Nanobody mutations against a Micromonosporaceae STAS domain protein

The target, a STAS domain-containing protein (possibly just one domain of it): MTTRELRRVALDGELTIMTAAESKERLLTALPGSGGLRVDLAGVEEIDTAGLQVLLLTRREAESMSLPFELTAPAPGVAAVLALAGLTTAEEQ

The starting nanobody: QVQLQESGGGLVQAGGSLRLSCAASGITSDIQEMAWYRQTPGKQRERIAIIYPEGYISYVDSVKGRFTISRDDAKNTMYLQMNSLIPEDTAVYYCNLRTRSGKRYQSFWGRGTQVTVSS

In silico complex, binder last:
């Protein structure tokens, strides 16, 4: 068993069609060599379908590598959209 | 209290190289990103290179392949290696730091360093 720490990536502003390509690159390049990925959403003010697809794709990639994937600290509006897409969030401590 | 100091600018002939440095002090919040911008008279500042804490780097097309951003976390210093300079690179170059404390984001700027590329 390999134990490594979760790699944290903090997104902010919008997670939408306008930003999806960069956000995808940031998240997918953070996975290799990590113990998993923690995506901090506290700064995300807006999310659309393209942004959701980035998060879903990243979760699937993490699962294929048997790595944990966590979403933390979404604002209430973003949290509601995540829930509709079946993305659960960890409570911020 | 955060202070950013650029250095390394100057006059250089086309085809030459310069290495810019941005020394940061007084950082007490989480770093969200560090970036280099440049500005020519009459235009808005343009972000030309950015580095995120997890290591992801992005450049605008006009400098891709010629400029390299890097950082030394032990020294809280960011660098911009500028190769194959052309007169169009003439500008004031600024370092930029964005931080987060709780839900508050702050942006800090250096005073800028002039780069002049002559033909």
């Amino acid at each position: 068993m390999t134990t490594r720490e979760l790699r944290r990536v903090a997104l902010d502003g919008e997670l939408t069609i306008m930003t999806a390509a960069e956000s995808k690159e940031r998240l997918l390049t953070a996975l290799p060599g990590s113990g998993g990925l923690r995506v901090d959403l506290a700064g995300v003010e807006e999310i659309d379908t393209a942004g959701l697809q980035v998060l879903l794709l990243t979760r699937r990639e993490a699962e294929s590598m048997s790595l944990p994937f966590e979403l933390t600290a979404p604002a209430p509006g973003v949290a509601a959209v995540l829930a509709l897409a079946g993305l659960t969030t960890a409570e911020e401590q | 209290q955060v202070q950013l100091q650029e250095s390394g600018g100057g006059l250089v002939q086309a085809g030459g190289s310069l290495r810019l440095s941005c020394a940061a002090s007084g950082i007490t919040s989480d770093i969200q990103e560090m970036a280099w911008y440049r500005q020519t008279p009459g235009k808005q500042r343009e972000r030309i290179a950015i580095i995120y804490p997890e290591g992801y780097i992005s450049y605008v097309d006009s400098v891709k392949g010629r400029f390299t951003i890097s950082r030394d976390d032990a020294k809280n210093t960011m660098y911009l290696q500028m190769n194959s300079l052309i007169p169009e690179d003439t500008a004031v170059y600024y370092c930029n730091l964005r931080t987060r404390s709780g839900k508050r984001y702050q942006s800090f700027w250096g005073r800028g360093t002039q780069v002049t590329v002559s033909s």

The target site combined a helical patch (E22, E25, R26, T29), strand residues (R8, V9, A10, D40) and loop residues (D12, G13, A42, G43, E45, A73). Numbering is sequential along each chain, with no antibody scheme, and all mutations are in the nanobody. Every structure and outcome here was predicted by a model, and nothing was measured.

The first design combined Q32M in CDR1 with R100K in CDR3, and it ranked lower than the start, which remained the working design. M32 rested against target A10 and D12, which glutamine had only grazed. K100 kept arginine's salt bridge to target D40 and its unfavorable closeness to target R8. These contacts do not explain the drop.

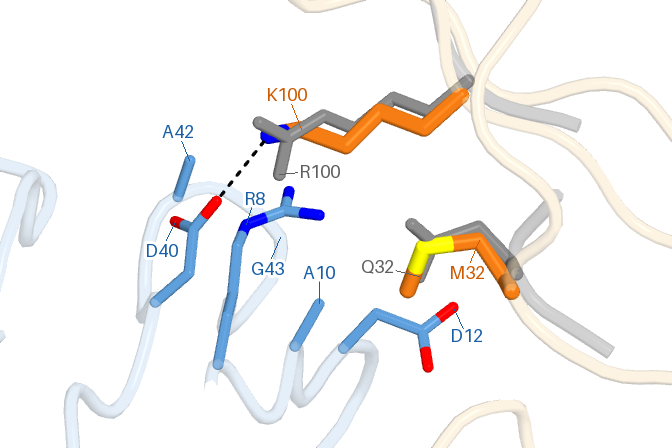
R100K and Q32M near target R8, A10, D12 and D40, with old side chains gray, new ones orange and target residues blue. Dashes in these pictures mark polar contacts in a single prediction; the description keeps to bonds found in a majority of the models.

Y56F in CDR2 scored above the start and became the working design. Tyrosine had lain against target E22, E25 and R26, and phenylalanine kept the latter two. Nanobody S58 now met target E22 with a hydrogen bond, while nanobody E54 settled against target R26. Removing the hydroxyl may have let CDR2 sit better on the helix.

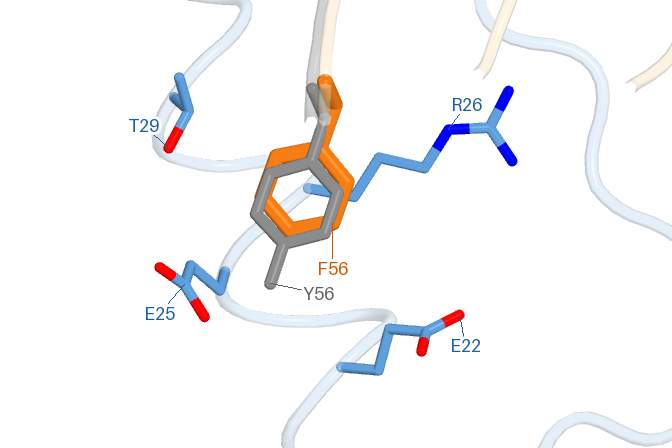
Y56F beside target E22, E25, R26 and T29.

R98Y in CDR3 ranked far lower than the working design. Arginine had formed a salt bridge with target D12, and with tyrosine the model could not place the nanobody reliably. A neutral ring probably cannot replace a positive charge facing that aspartate.

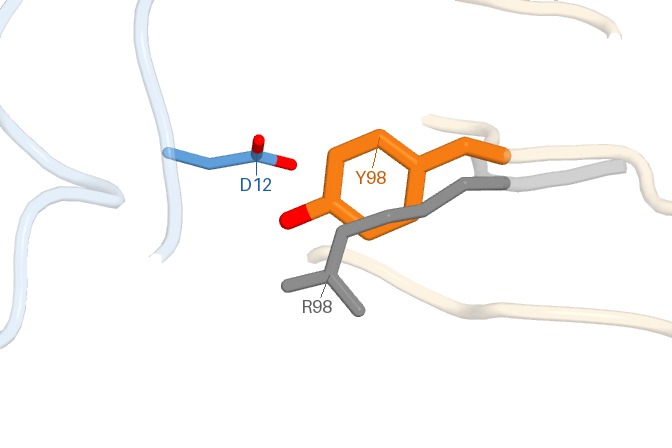
R98Y near target D12, laid onto the earlier design's pose.

R98P was also expected to hurt badly. It removed the same salt bridge and left the binding mode uncertain. Proline restricts the backbone too, but the lost arginine is the simplest explanation covering both substitutions.

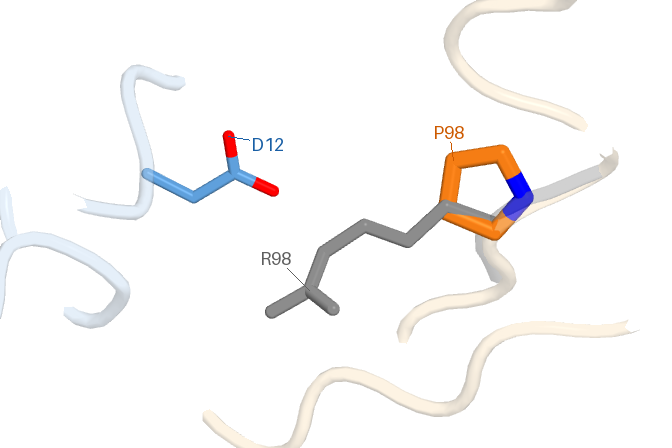
R98P near target D12, overlaid on the earlier pose.

Next came E54I, F56L and S58D in CDR2 with Y105R in CDR3, and the predicted effect was strongly negative. No dependable complex emerged. The changes removed E54's salt bridge to target R26, the F56 ring on the helix, and the Y105 ring against target D12 and G43. They also put an acid where S58 had bonded to target E22. Any of these could have contributed.

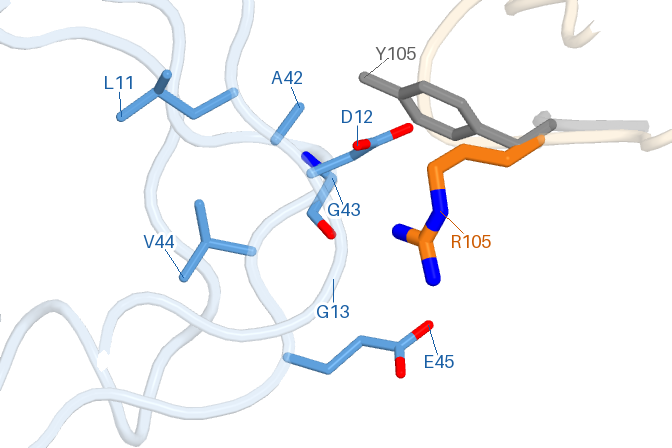
Y105R near target D12, G13, A42 and G43, overlaid on the earlier pose.

A design with P53S, F56Y and S58Q in CDR2 plus R100S scored far below the working design. S53 lost proline's faint contact with target R26, Q58 only brushed target E22, and S100 gave up the salt bridge to target D40. New hydrogen bonds, from Y56 to target E25 and from nanobody Q32 to target R8, apparently did not compensate.

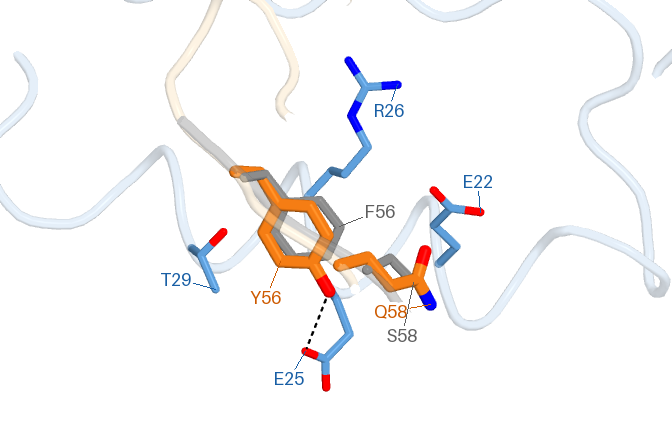
F56Y and S58Q beside target E22, E25, R26 and T29.

Y52F in CDR2 made binding much less likely, by the model. Tyrosine had hydrogen bonded to target E22 while leaning on target R26, and phenylalanine gave no trustworthy pose. Since only the hydroxyl was removed, that bond was probably central. The same chemical change had been favorable at position 56, where the starting tyrosine made no hydrogen bond to the target.

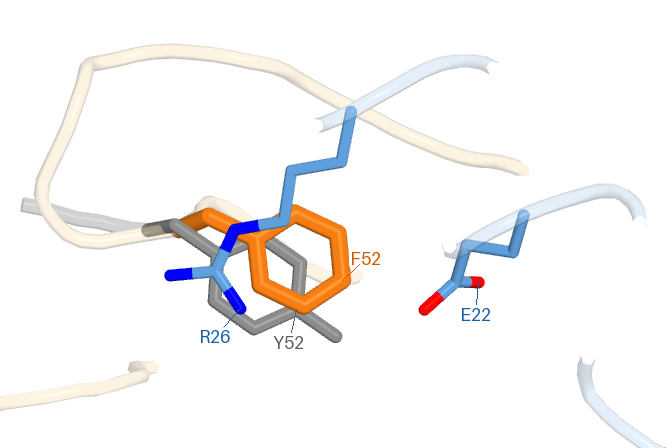
Y52F near target E22 and R26, overlaid on the earlier pose.

Combining Y52F with S58T, R98N and Y105E likewise ranked far lower. The placement was again uncertain. This set removed the tyrosine hydroxyl facing target E22, altered the serine beside it, and traded the arginine and ring at target D12 for an amide and an acid. Y52F alone had caused a large drop, so little can be learned about the others.

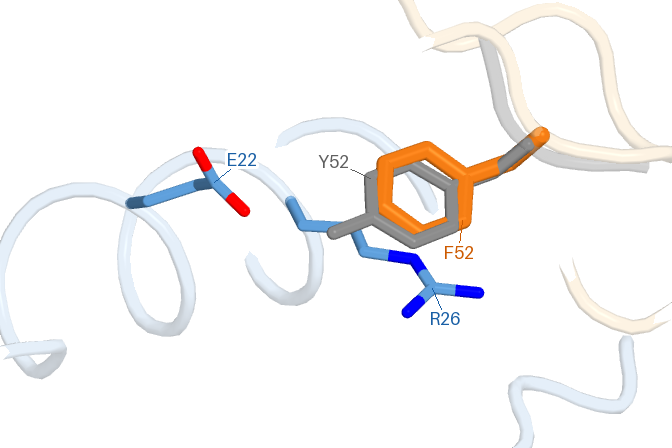
Y52F, from the combined design, overlaid on the earlier pose near target E22 and R26.

P53E and F56Y, together with Q106E and S107D in CDR3, scored about level with the working design and were not carried forward. E53 formed a salt bridge with target R8, and Y56 hydrogen bonded to target E25. Positions 106 and 107 had no lasting target contact before or after. Nanobody Y52 drew closer to target E22, while E54 and S58 lost some packing on the helix, so gains and losses may have cancelled.

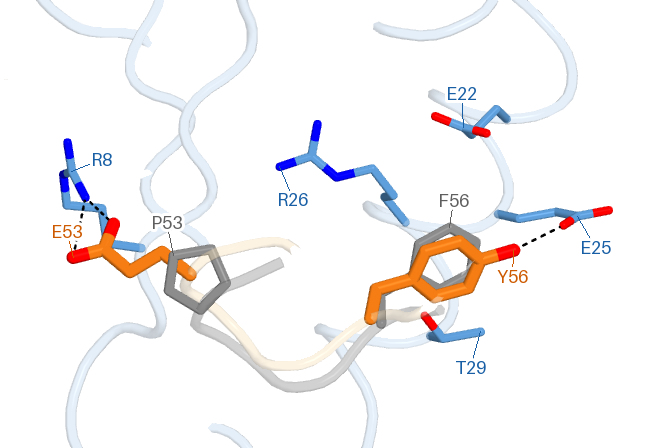
F56Y and P53E with target R8, E22, E25 and R26.

For Y52E with S58H, the predicted effect was large and negative. Both original residues had hydrogen bonded to target E22, and the model found no convincing arrangement without them. Glutamate at 52 would likely repel that acid, besides lacking a ring to lay against target R26.

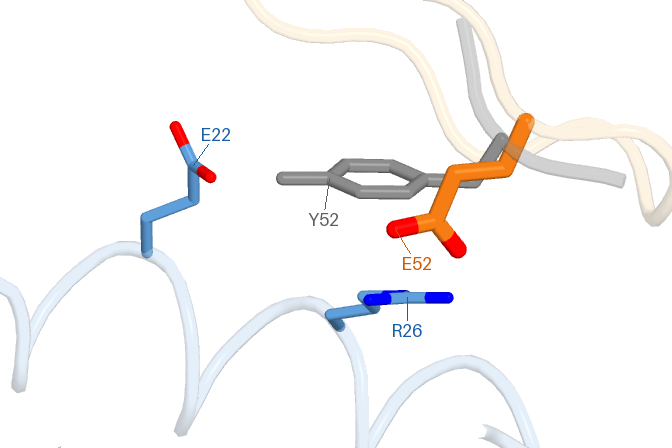
Y52E near target E22 and R26, overlaid on the earlier pose.

Y52K alone scored far below the working design. Lysine could in principle pair with target E22, yet no reliable pose resulted. It lacks tyrosine's flat, rigid shape and would bring a positive charge near target R26, which may be why matching the acid's charge was not enough.

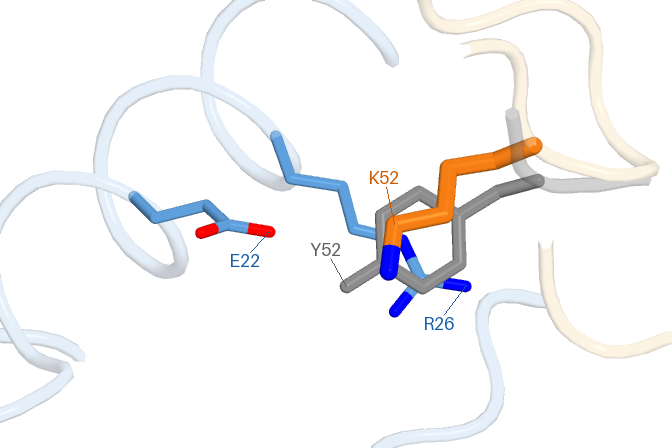
Y52K with target E22 and R26.

S58E with Y105R was expected to hurt severely. The complex could not be modelled with confidence. Glutamate replaced a small hydrogen bonding partner of target E22 with a like charge, and arginine replaced the ring on the target's D12 and G43 loop. Either could be responsible.

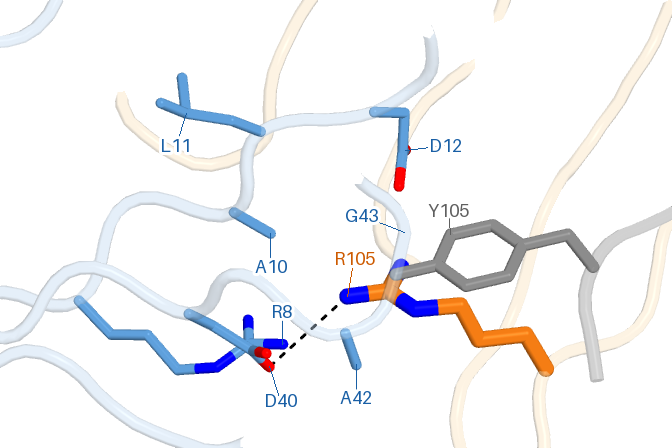
Y105R near target R8, D12, D40, A42 and G43.

P53S with Y105F ranked higher and became the working design. Y105 had touched target D12 and hydrogen bonded to the backbone of target G43, whereas F105 lay against target A42 and G43, small residues that plausibly suit a nonpolar ring. S53 made no persistent target contact. Nanobody Y52 gained packing on target E22, E54 lost some on target R26, and R100 was no longer close to target R8. That eased repulsion may have helped, though neither mutation can be credited alone.

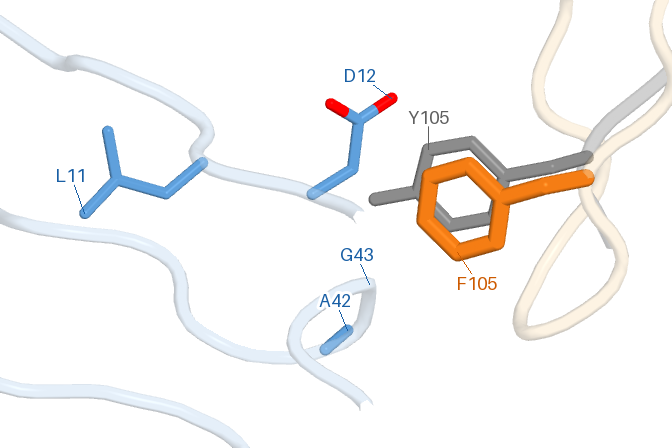
Y105F beside target L11, D12, A42 and G43.

M34R in CDR1, with S53Y, F56Y and S58G, scored below this new working design. Position 34 stayed off the target, and Y53 gained contact with target R8. Y56 lacked the contact F56 now made with target T29, G58 lost the hydrogen bond to target E22, and nanobody R100 was near target R8 again. Those costs may have outweighed the added ring.

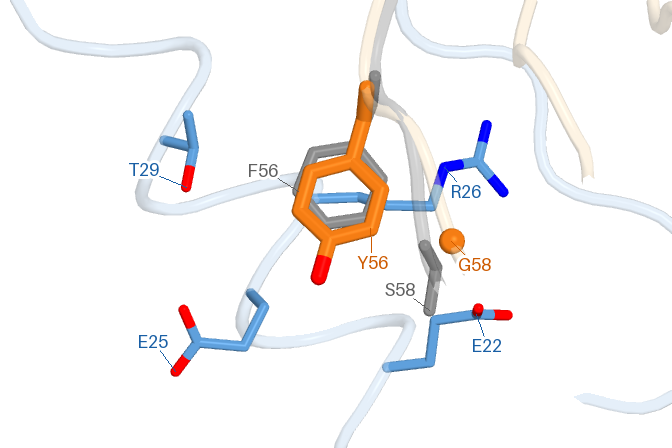
F56Y and S58G beside target E22, E25, R26 and T29.

Q32N, E33K and M34T in CDR1, along with S58N, made binding more likely by the model, and all four entered the working design. E33 had held a negative charge near target D12, while K33 lay against that aspartate and formed a salt bridge. N58 preserved the hydrogen bond to target E22, N32 only skimmed target A10 and D12, and T34 had no stable target contact. Turning repulsion into attraction is the likeliest reason for the gain, although E33K was never tried alone.

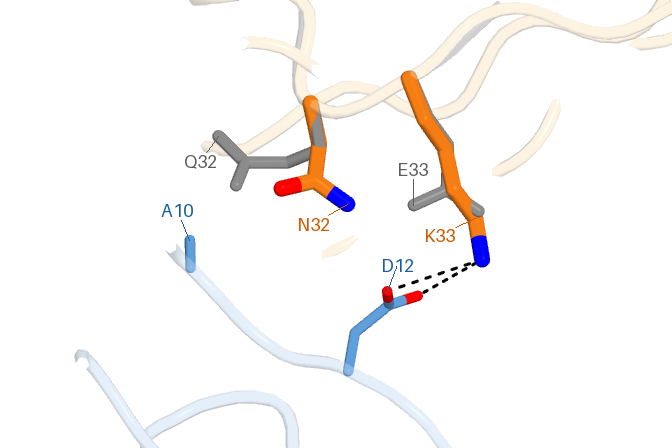
E33K and Q32N near target A10 and D12.

Y52T ranked far lower than that working design. Tyrosine had been lying against target E22 and R26 and hydrogen bonding to the glutamate, and threonine left the pose unresolved. Threonine has a hydroxyl but is probably too short to deliver it. Taken together, the substitutions here suggest that both the ring and its hydroxyl mattered.

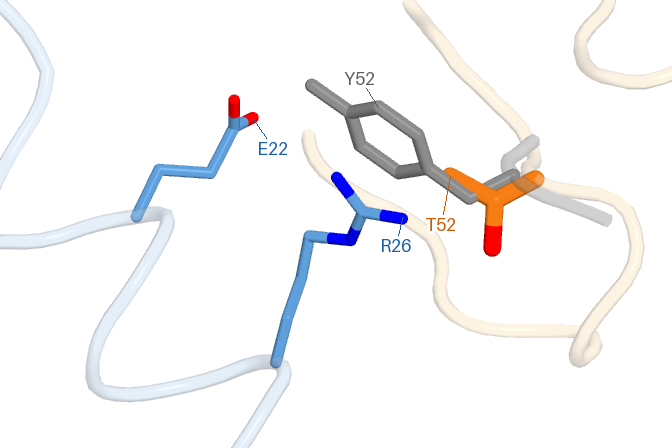
Y52T near target E22 and R26, overlaid on the earlier pose.

The best design overall carried Q32N, E33K, M34T, P53S, Y56F, S58N and Y105F. It ranked far higher than the start and had a confidently predicted interface.

Its sequence: QVQLQESGGGLVQAGGSLRLSCAASGITSDINKTAWYRQTPGKQRERIAIIYSEGFINYVDSVKGRFTISRDDAKNTMYLQMNSLIPEDTAVYYCNLRTRSGKRFQSFWGRGTQVTVSS

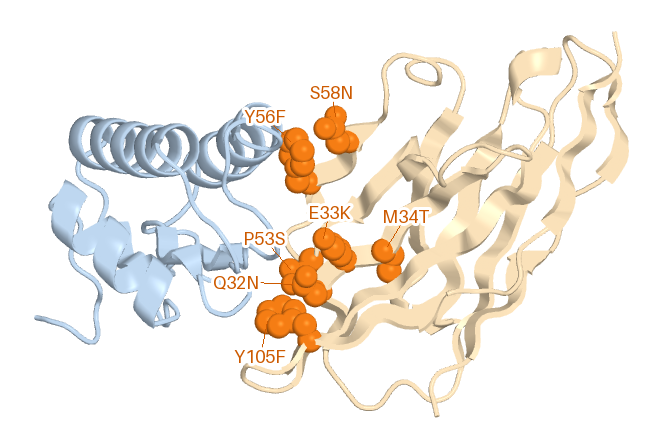
The whole final complex, with the target pale blue, the nanobody pale orange and side chains that differ from the start as orange spheres.

On the target's helix, the predictions favor tyrosine at nanobody position 52, bonding to target E22 and resting on target R26, and phenylalanine at 56 against target E25 and R26. Serine or asparagine at 58 gave target E22 another neutral partner. In the best design, framework R47 also formed a salt bridge with target E22, and nanobody E54 paired with target R26 while touching target V9.

Around target D12, they favor positive side chains: arginine at 98 and, less directly supported, lysine at 33. An aromatic ring at 105 covered target D12, A42 and G43, and nanobody R100 paired with target D40, though it again sat near target R8 in the best design.

The clearest things to avoid, by the model, are replacing nanobody Y52 or R98. Acids at 58 and charged residues at 105 also look unfavorable, but they appeared only alongside other mutations. Extra polar contacts did not by themselves guarantee stronger predicted binding.